Nanobody variants against a Kaiserbacteria aldolase

The most distinctive residue of the site was the glutamate that ends the target chain, an acidic side chain on a short loop. The target was 7,8-dihydroneopterin aldolase from Candidatus Kaiserbacteria, and the binder was a 119-residue nanobody. All structures and binding effects described here were computed, not measured in a laboratory.

Target sequence: MDKVFVEQLKLQGKHGIHAHERASEQEFLIDIEVEFDTRVAAKSDDIADTVDYRKFCEIARDAVEGNSFYLIEKLGDTIALKILEDTRIARVEVVIRKPAALESGVAGVKIIRTQE

Starting nanobody: EVQLVESGGGLVQPGGSLTLSCAASGSISKFTILAWYRQAPGKKRELVAGINYRGFSNYMDSVKGRFTISRDNAKNSVYLQMNSLRAEDTAVYYCAAINYTPGDWDYYWGQGTLVTVSS

Predicted complex (target, then binder):
Amino acid sequence: MDKVFVEQLKLQGKHGIHAHERASEQEFLIDIEVEFDTRVAAKSDDIADTVDYRKFCEIARDAVEGNSFYLIEKLGDTIALKILEDTRIARVEVVIRKPAALESGVAGVKIIRTQE
Amino acid sequence: EVQLVESGGGLVQPGGSLTLSCAASGSISKFTILAWYRQAPGKKRELVAGINYRGFSNYMDSVKGRFTISRDNAKNSVYLQMNSLRAEDTAVYYCAAINYTPGDWDYYWGQGTLVTVSS
């Protein structure tokens, strides 16, 4: 199935279990990928027949800036479920990375949800 | 294989209301999406409303605020409440049940019910 995506969305937020993470902002890197049949939009050239990746950015921004979760699993679930309110989307994958969380390496989660 | 049977179509005046029903021969709780489509003469079949198993729904812009999709898993039925009907709503309305198969969608269609909005 075809995919629509946003990669490397940089957002500032206060998510984590440690006191410093909850008190000050850190950078989160977010990838969003949805499975969606693009054949109708490809024929019509009409934005109403496709999914708008700018909506994914808005959803991610609202979730990151409007909450302070302890777990990035919860942040990813929140983003994914909001995206799936559009019943035309078969599946969403949300990757959240915390580049500053470790002294070396990049920690993150990859959340996969369906209309299931 | 599931069979879908629509009912409730008919002739109605502008501003009127109709409730479309779709009865399934099997359980609808297993379907990823339940939806209503419509096709007017000379036009492409278009999505009117869809509802997922969590109860979230989406609508085409021209029907928002006037139409409501709902599902009743116990009765194996899906409904479309149509209010404030307009001449442009005239079409054959199709019930659809949709399963996600990894990488694709499987569609099951009813035979359709005609809605005519005319004075």
């Amino acid at each position: 199935m075809d995919k629509v995506f946003v990669e490397q969305l940089k957002l500032q937020g206060k998510h984590g279990i440690h006191a410093h993470e909850r008190a000050s902002e850190q950078e989160f890197l977010i990838d969003i990928e949805v499975e969606f049949d693009t054949r109708v939009a490809a024929k019509s050239d009409d934005i109403a027949d496709t999914v708008d990746y700018r909506k994914f950015c808005e959803i991610a921004r609202d979730a990151v800036e409007g909450n302070s979760f302890y777990l990035i699993e919860k942040l990813g679930d929140t983003i994914a479920l909001k995206i799936l309110e559009d019943t035309r989307i078969a599946r969403v994958e949300v990757v959240i990375r915390k580049p500053a969380a470790l002294e070396s390496g990049v920690a993150g989660v990859k959340i996969i949800r369906t209309q299931e | 294989e599931v069979q879908l049977v629509e009912s409730g179509g008919g002739l109605v005046q502008p501003g009127g209301s109709l409730t479309l029903s779709c009865a399934a021969s099997g359980s609808i709780s297993k379907f990823t999406i339940l939806a209503w489509y419509r096709q007017a003469p000379g036009k492409k079949r278009e999505l009117v409303a869809g509802i997922n198993y969590r109860g979230f729904s989406n609508y085409m812009d021209s029907v928002k605020g006037r139409f409501t999709i709902s599902r009743d898993n116990a009765k194996n039925s899906v409904y479309l409440q149509m209010n404030s009907l307009r001449a442009e709503d005239t079409a054959v309305y199709y019930c659809a049940a949709i399963n996600y198969t990894p990488g694709d969608w499987d569609y099951y269609w009813g035979q359709g019910t005609l809605v005519t909005v005319s004075s």

Numbering ran sequentially along each chain and followed no antibody scheme. Every mutation was made in the nanobody, on the best design so far, called the baseline. The starting design could not be placed on the target with any confidence.

In round 1, the variant with N58->T, Y100->D and W105->Y was predicted to be a worse binder than the baseline. It shortened a polar side chain in CDR2 and, in CDR3, exchanged one aromatic ring for an acid and another for a smaller ring. Neither design had a reliable pose, so no contact could explain the decline. The mutations were dropped.

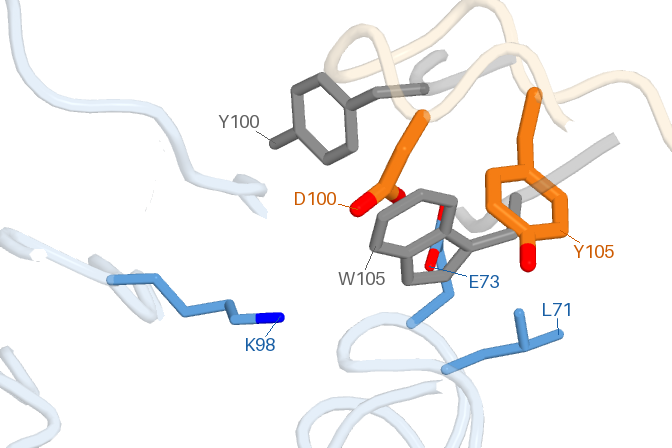
Y100->D and W105->Y near target L71, E73 and K98, with the old binder laid onto the new pose, old side chains in gray, new ones in orange and target residues in blue. Throughout, dashed lines are the polar contacts of just the one model drawn; the text follows the consensus of the predictions, so the two can differ.

For round 2's K30->R variant, modelled binding probably stayed about the same. The swap preserved the positive charge at this CDR1 position, and the nanobody's placement remained uncertain. K30 was kept.

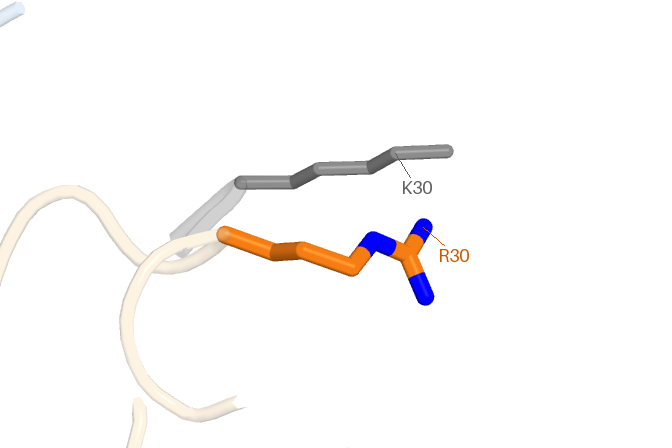
K30->R, with no target residue close enough to be drawn.

Round 3 evaluated N58->H, which hurt predicted binding. A bulkier imidazole ring replaced a small amide in CDR2, but without a settled pose the loss could not be tied to any target residue. The baseline stood.

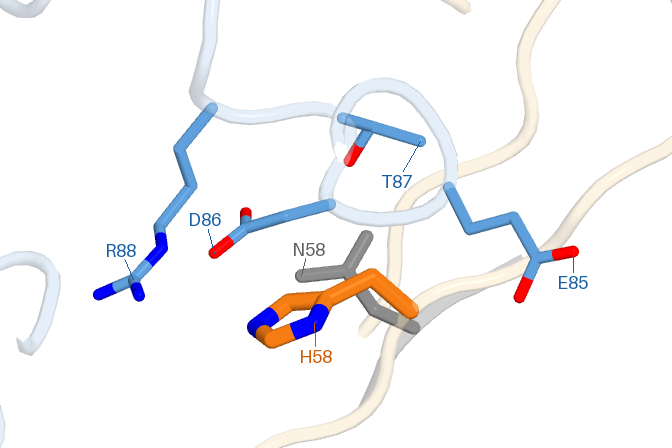
N58->H with target E85, D86, T87 and R88.

Taken on its own in round 4, R54->V appeared to disfavor binding in the model. It replaced a long, positive CDR2 side chain with a short hydrophobic one. Charge or reach may have mattered, though neither structure was dependable enough to tell. Valine was not kept.

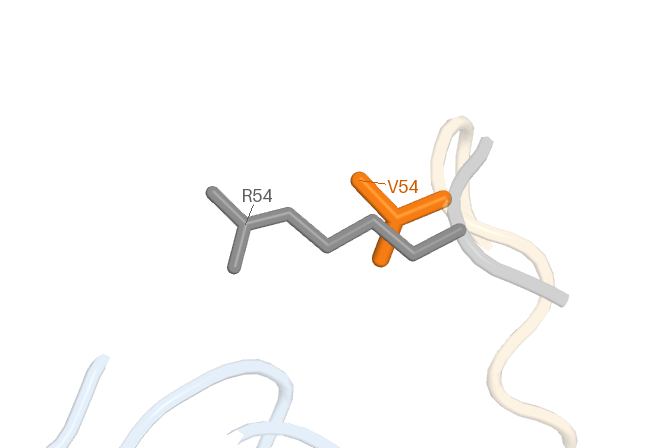
R54->V, with the old binder laid onto the new pose and no target residue near enough to draw.

In round 5, the W105->T variant was computed to be about as good a binder as the baseline. Trading the large CDR3 indole for a small, branched, polar side chain left the pose unresolved, and the starting design remained the baseline.

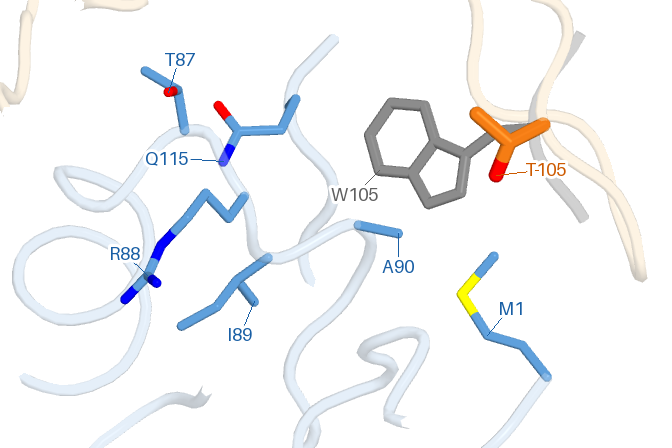
W105->T with target M1, T87, R88, I89, A90 and Q115.

For the S57->I variant of round 6, predicted binding probably deteriorated. A small hydroxyl-bearing residue in CDR2 became a larger hydrophobic one. There were no trustworthy contacts to account for the result, and serine stayed.

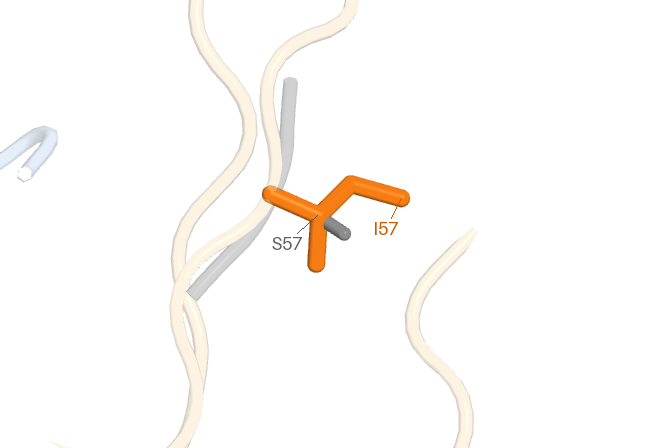
S57->I, with no target residue within drawing range.

Round 7 tested N52->Q, N58->R and D104->N, which together hurt modelled binding. They lengthened two CDR2 side chains, adding a positive charge, and removed a negative charge from CDR3. The nanobody still found no definite position, and no one mutation could be blamed. All were discarded.

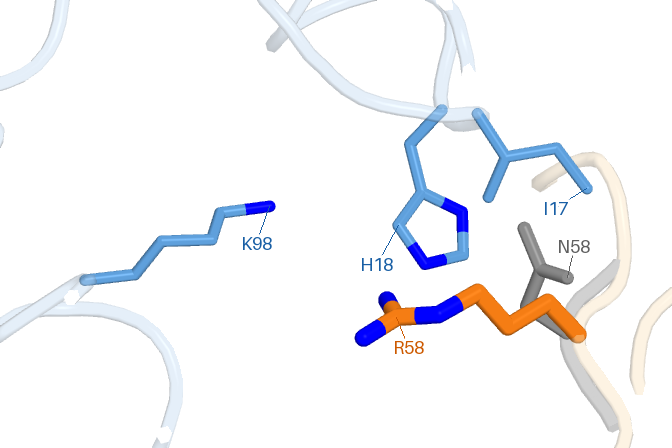
N58->R near target I17, H18 and K98, with the old binder laid onto the new pose.

By itself, T32->Q in round 8 appeared binding-neutral in the prediction. The longer polar side chain in CDR1 did not settle the pose, and it was not carried forward.

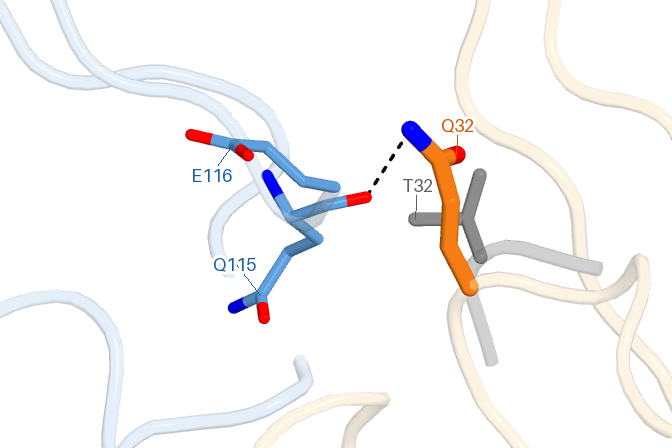
T32->Q with target Q115 and E116.

In round 9, the variant carrying F56->Y, Y100->R and G103->Y was expected to be a worse binder than the baseline. CDR2 gained a hydroxyl, while CDR3 gained a positive charge and lost a flexible glycine. With both poses uncertain, the cause stayed open. The baseline did not change.

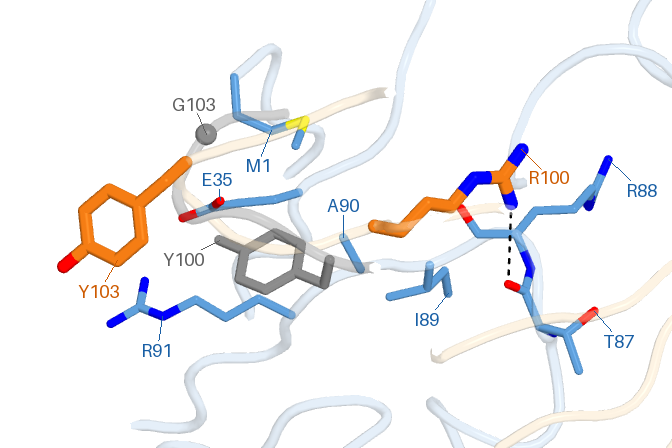
Y100->R and G103->Y with target M1, E35 and the stretch from T87 to R91.

For round 10's W105->A variant, predicted binding improved greatly. The nanobody now took a defined pose, in which A105 only grazed target M1. Nearby, nanobody Y100 hydrogen-bonded to the backbone of target T87 and R88, and nanobody G103 made a backbone-to-backbone hydrogen bond with target M1.

Since alanine contributed so little contact itself, the gain plausibly came from making room for CDR3 to lie against the target. Removing tryptophan had not been enough in round 5, which suggested that even threonine was too large, too branched or too polar here. W105->A entered the baseline.

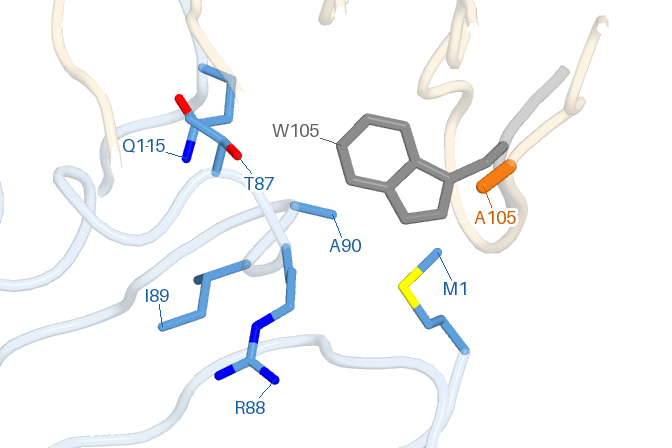
W105->A with target M1, T87, R88, I89, A90 and Q115.

Round 11 evaluated K30->R on this new baseline, where it hurt predicted binding. Lysine had rested against the target's terminal E116 and formed a salt bridge with it, whereas arginine held no lasting contact. The salt bridge from nanobody K44 to target D46 also disappeared, as did the packing of nanobody R54 and F56 against target E116 and L81, respectively.

In exchange, nanobody T32 met target Q115, and nanobody N52 hydrogen-bonded to the backbone of target L84. Arginine's broader head may have shifted the interface despite its equal charge, a cost that could have been hidden in round 2, when there was no defined pose to disturb. K30 was retained.

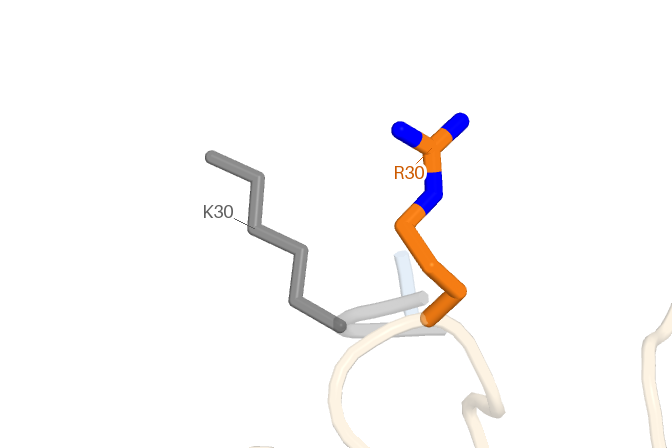
K30->R, with the old binder laid onto the new pose and no target residue close enough to show.

Taken together in round 12, N52->Y, R54->Y and G103->N appeared to disfavor modelled binding strongly. In the baseline, N52 had hydrogen-bonded to target Q115, R54 had lain against target E116 and bonded to its backbone, and G103 had paired with the backbone of target M1. The variant no longer had a reliable pose. The rings might have crowded the target's tail, or asparagine might have resisted a loop shape open to glycine, but these effects were not separated. None of the mutations was kept.

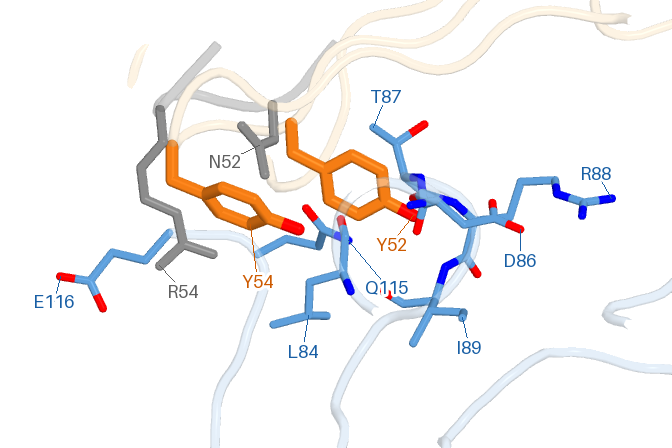
R54->Y and N52->Y near target L84, D86 to I89, Q115 and E116, with the variant laid onto the earlier design's pose.

In round 13, the I33->V variant was predicted to bind less well than the baseline. Valine, one carbon smaller, sat against target T87 and Q115 as isoleucine had. Elsewhere, nanobody T32 and N58 gained packing with target Q115 and T87, respectively, and nanobody N52 bonded to the backbone of target L84. However, nanobody K30 and R54 lost their packing with target E116, and nanobody F56 left target L81. The resemblance to round 11 suggested a similar unfavorable shift across the interface. I33 stayed in the baseline.

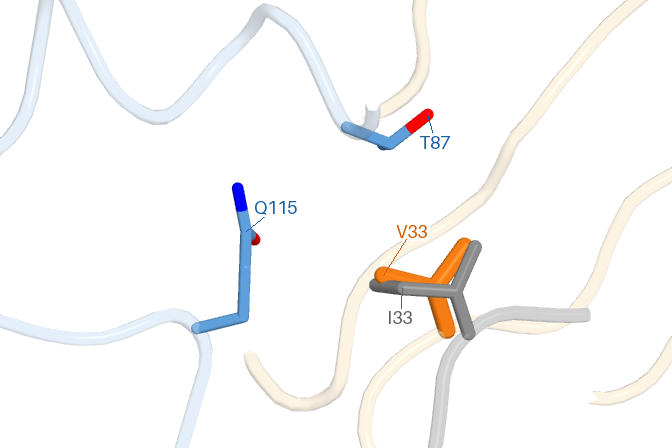
I33->V with target T87 and Q115.

For the round 14 variant with S57->Y, Y100->D and G103->I, computed binding deteriorated sharply. S57 had only brushed target E85, but Y100 had combined its hydrogen bonds to the target backbone with packing against target A90 and Q115, and G103 had bonded to target M1. After mutation, the nanobody could not be placed with confidence. Aspartate lacks tyrosine's reach and flat surface, and isoleucine restricts the backbone, so either could have unseated CDR3, although a cost from Y57 was not excluded. The set was dropped.

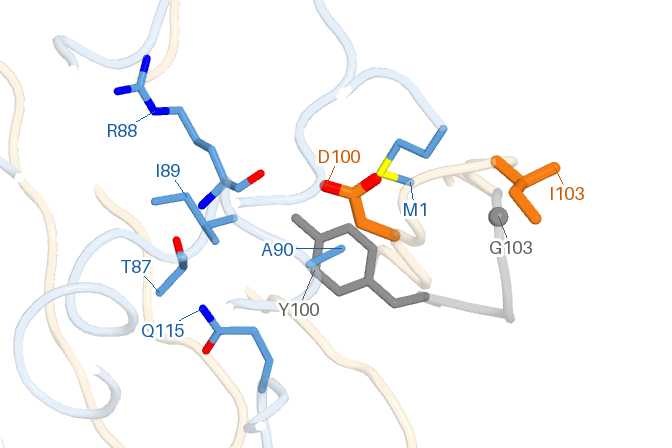
Y100->D and G103->I near target M1, T87 to A90 and Q115, with the variant laid onto the earlier design's pose.

Round 15 tested F56->A, which helped predicted binding. Phenylalanine had leaned on target L81 and E85, and alanine kept only the E85 contact. Nanobody Y100 gained packing with target I89, while nanobody K30 and R54 lost theirs with target E116. Those same losses had accompanied a decline in round 13, so they were unlikely to decide an outcome alone. A methyl group perhaps fitted beside the target's charged E85 more easily than a large hydrophobic ring. F56->A joined the baseline.

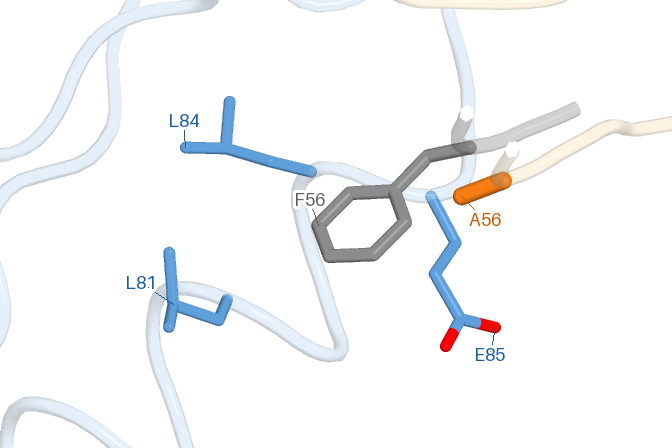
F56->A with target L81, L84 and E85.

As a group, I33->V, L34->M and R54->K in round 16 appeared to favor binding in the model. R54 had been only skimming target L81, T114 and E116, whereas K54 engaged E116 through packing, a salt bridge and a backbone-to-backbone hydrogen bond. Nanobody N52 also gained packing with that glutamate and a hydrogen bond to its backbone, while nanobody Y100 lost its packing with target I89.

V33 kept the contacts with target T87 and Q115, and neither leucine nor methionine at position 34 touched the target consistently. The closer hold on the terminal glutamate was a plausible explanation, especially as I33->V alone had fared worse on an earlier baseline, but no variant isolated the lysine or the methionine. All three mutations were carried forward.

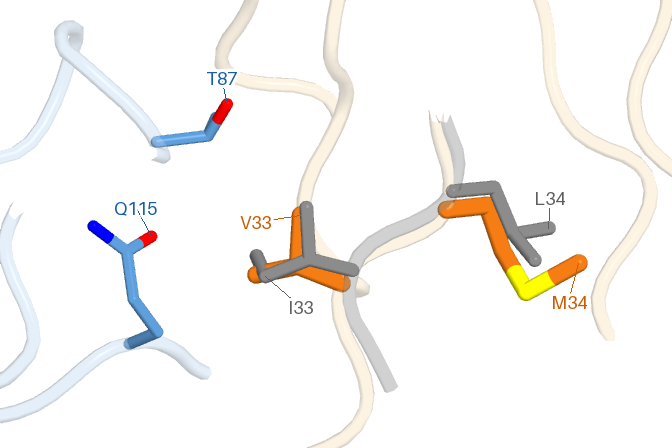
I33->V and L34->M with target T87 and Q115.

The best design overall carried I33->V, L34->M, R54->K, F56->A and W105->A. It was predicted to bind far better than the start, and its interface was modelled with moderate confidence.

Final nanobody: EVQLVESGGGLVQPGGSLTLSCAASGSISKFTVMAWYRQAPGKKRELVAGINYKGASNYMDSVKGRFTISRDNAKNSVYLQMNSLRAEDTAVYYCAAINYTPGDADYYWGQGTLVTVSS

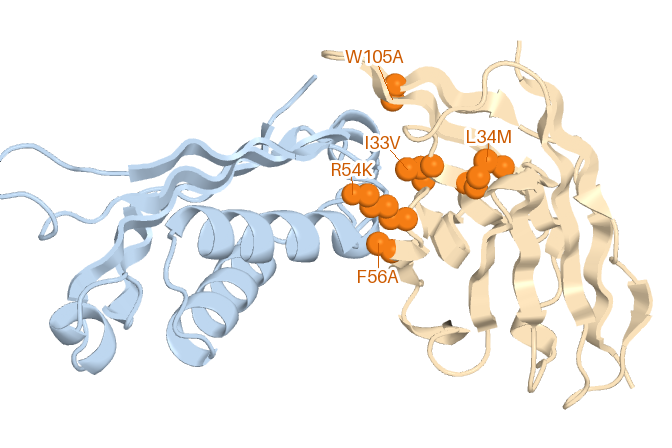
The whole final complex, with the target in pale blue, the nanobody in pale orange and the side chains that differ from the start as orange spheres.

Overall, the predictions favored a binder that held both ends of the target chain and the stretch from target E85 to A90. Nanobody F31, N52, Y53 and K54 gathered around target E116, with lysine supplying the opposite charge. Along that stretch, the nanobody offered aliphatic V33 and L47 to target T87 and R88, a small amide at N58 to hydrogen-bond with target T87, and a tyrosine at 100 for both packing and bonds to the target backbone. Nanobody G103 paired with target M1, and framework K44 formed salt bridges with target D46 and D49.

The clearest predicted preferences were for alanine at nanobody position 105, where threonine was no substitute, and for alanine over phenylalanine at 56. Single mutations argued against histidine at 58, valine at 54 and, once a pose had formed, arginine at 30, while valine at 33 fared well only alongside other changes. Replacing N52, Y100 or G103 was also disfavored, although that evidence came entirely from combined mutations.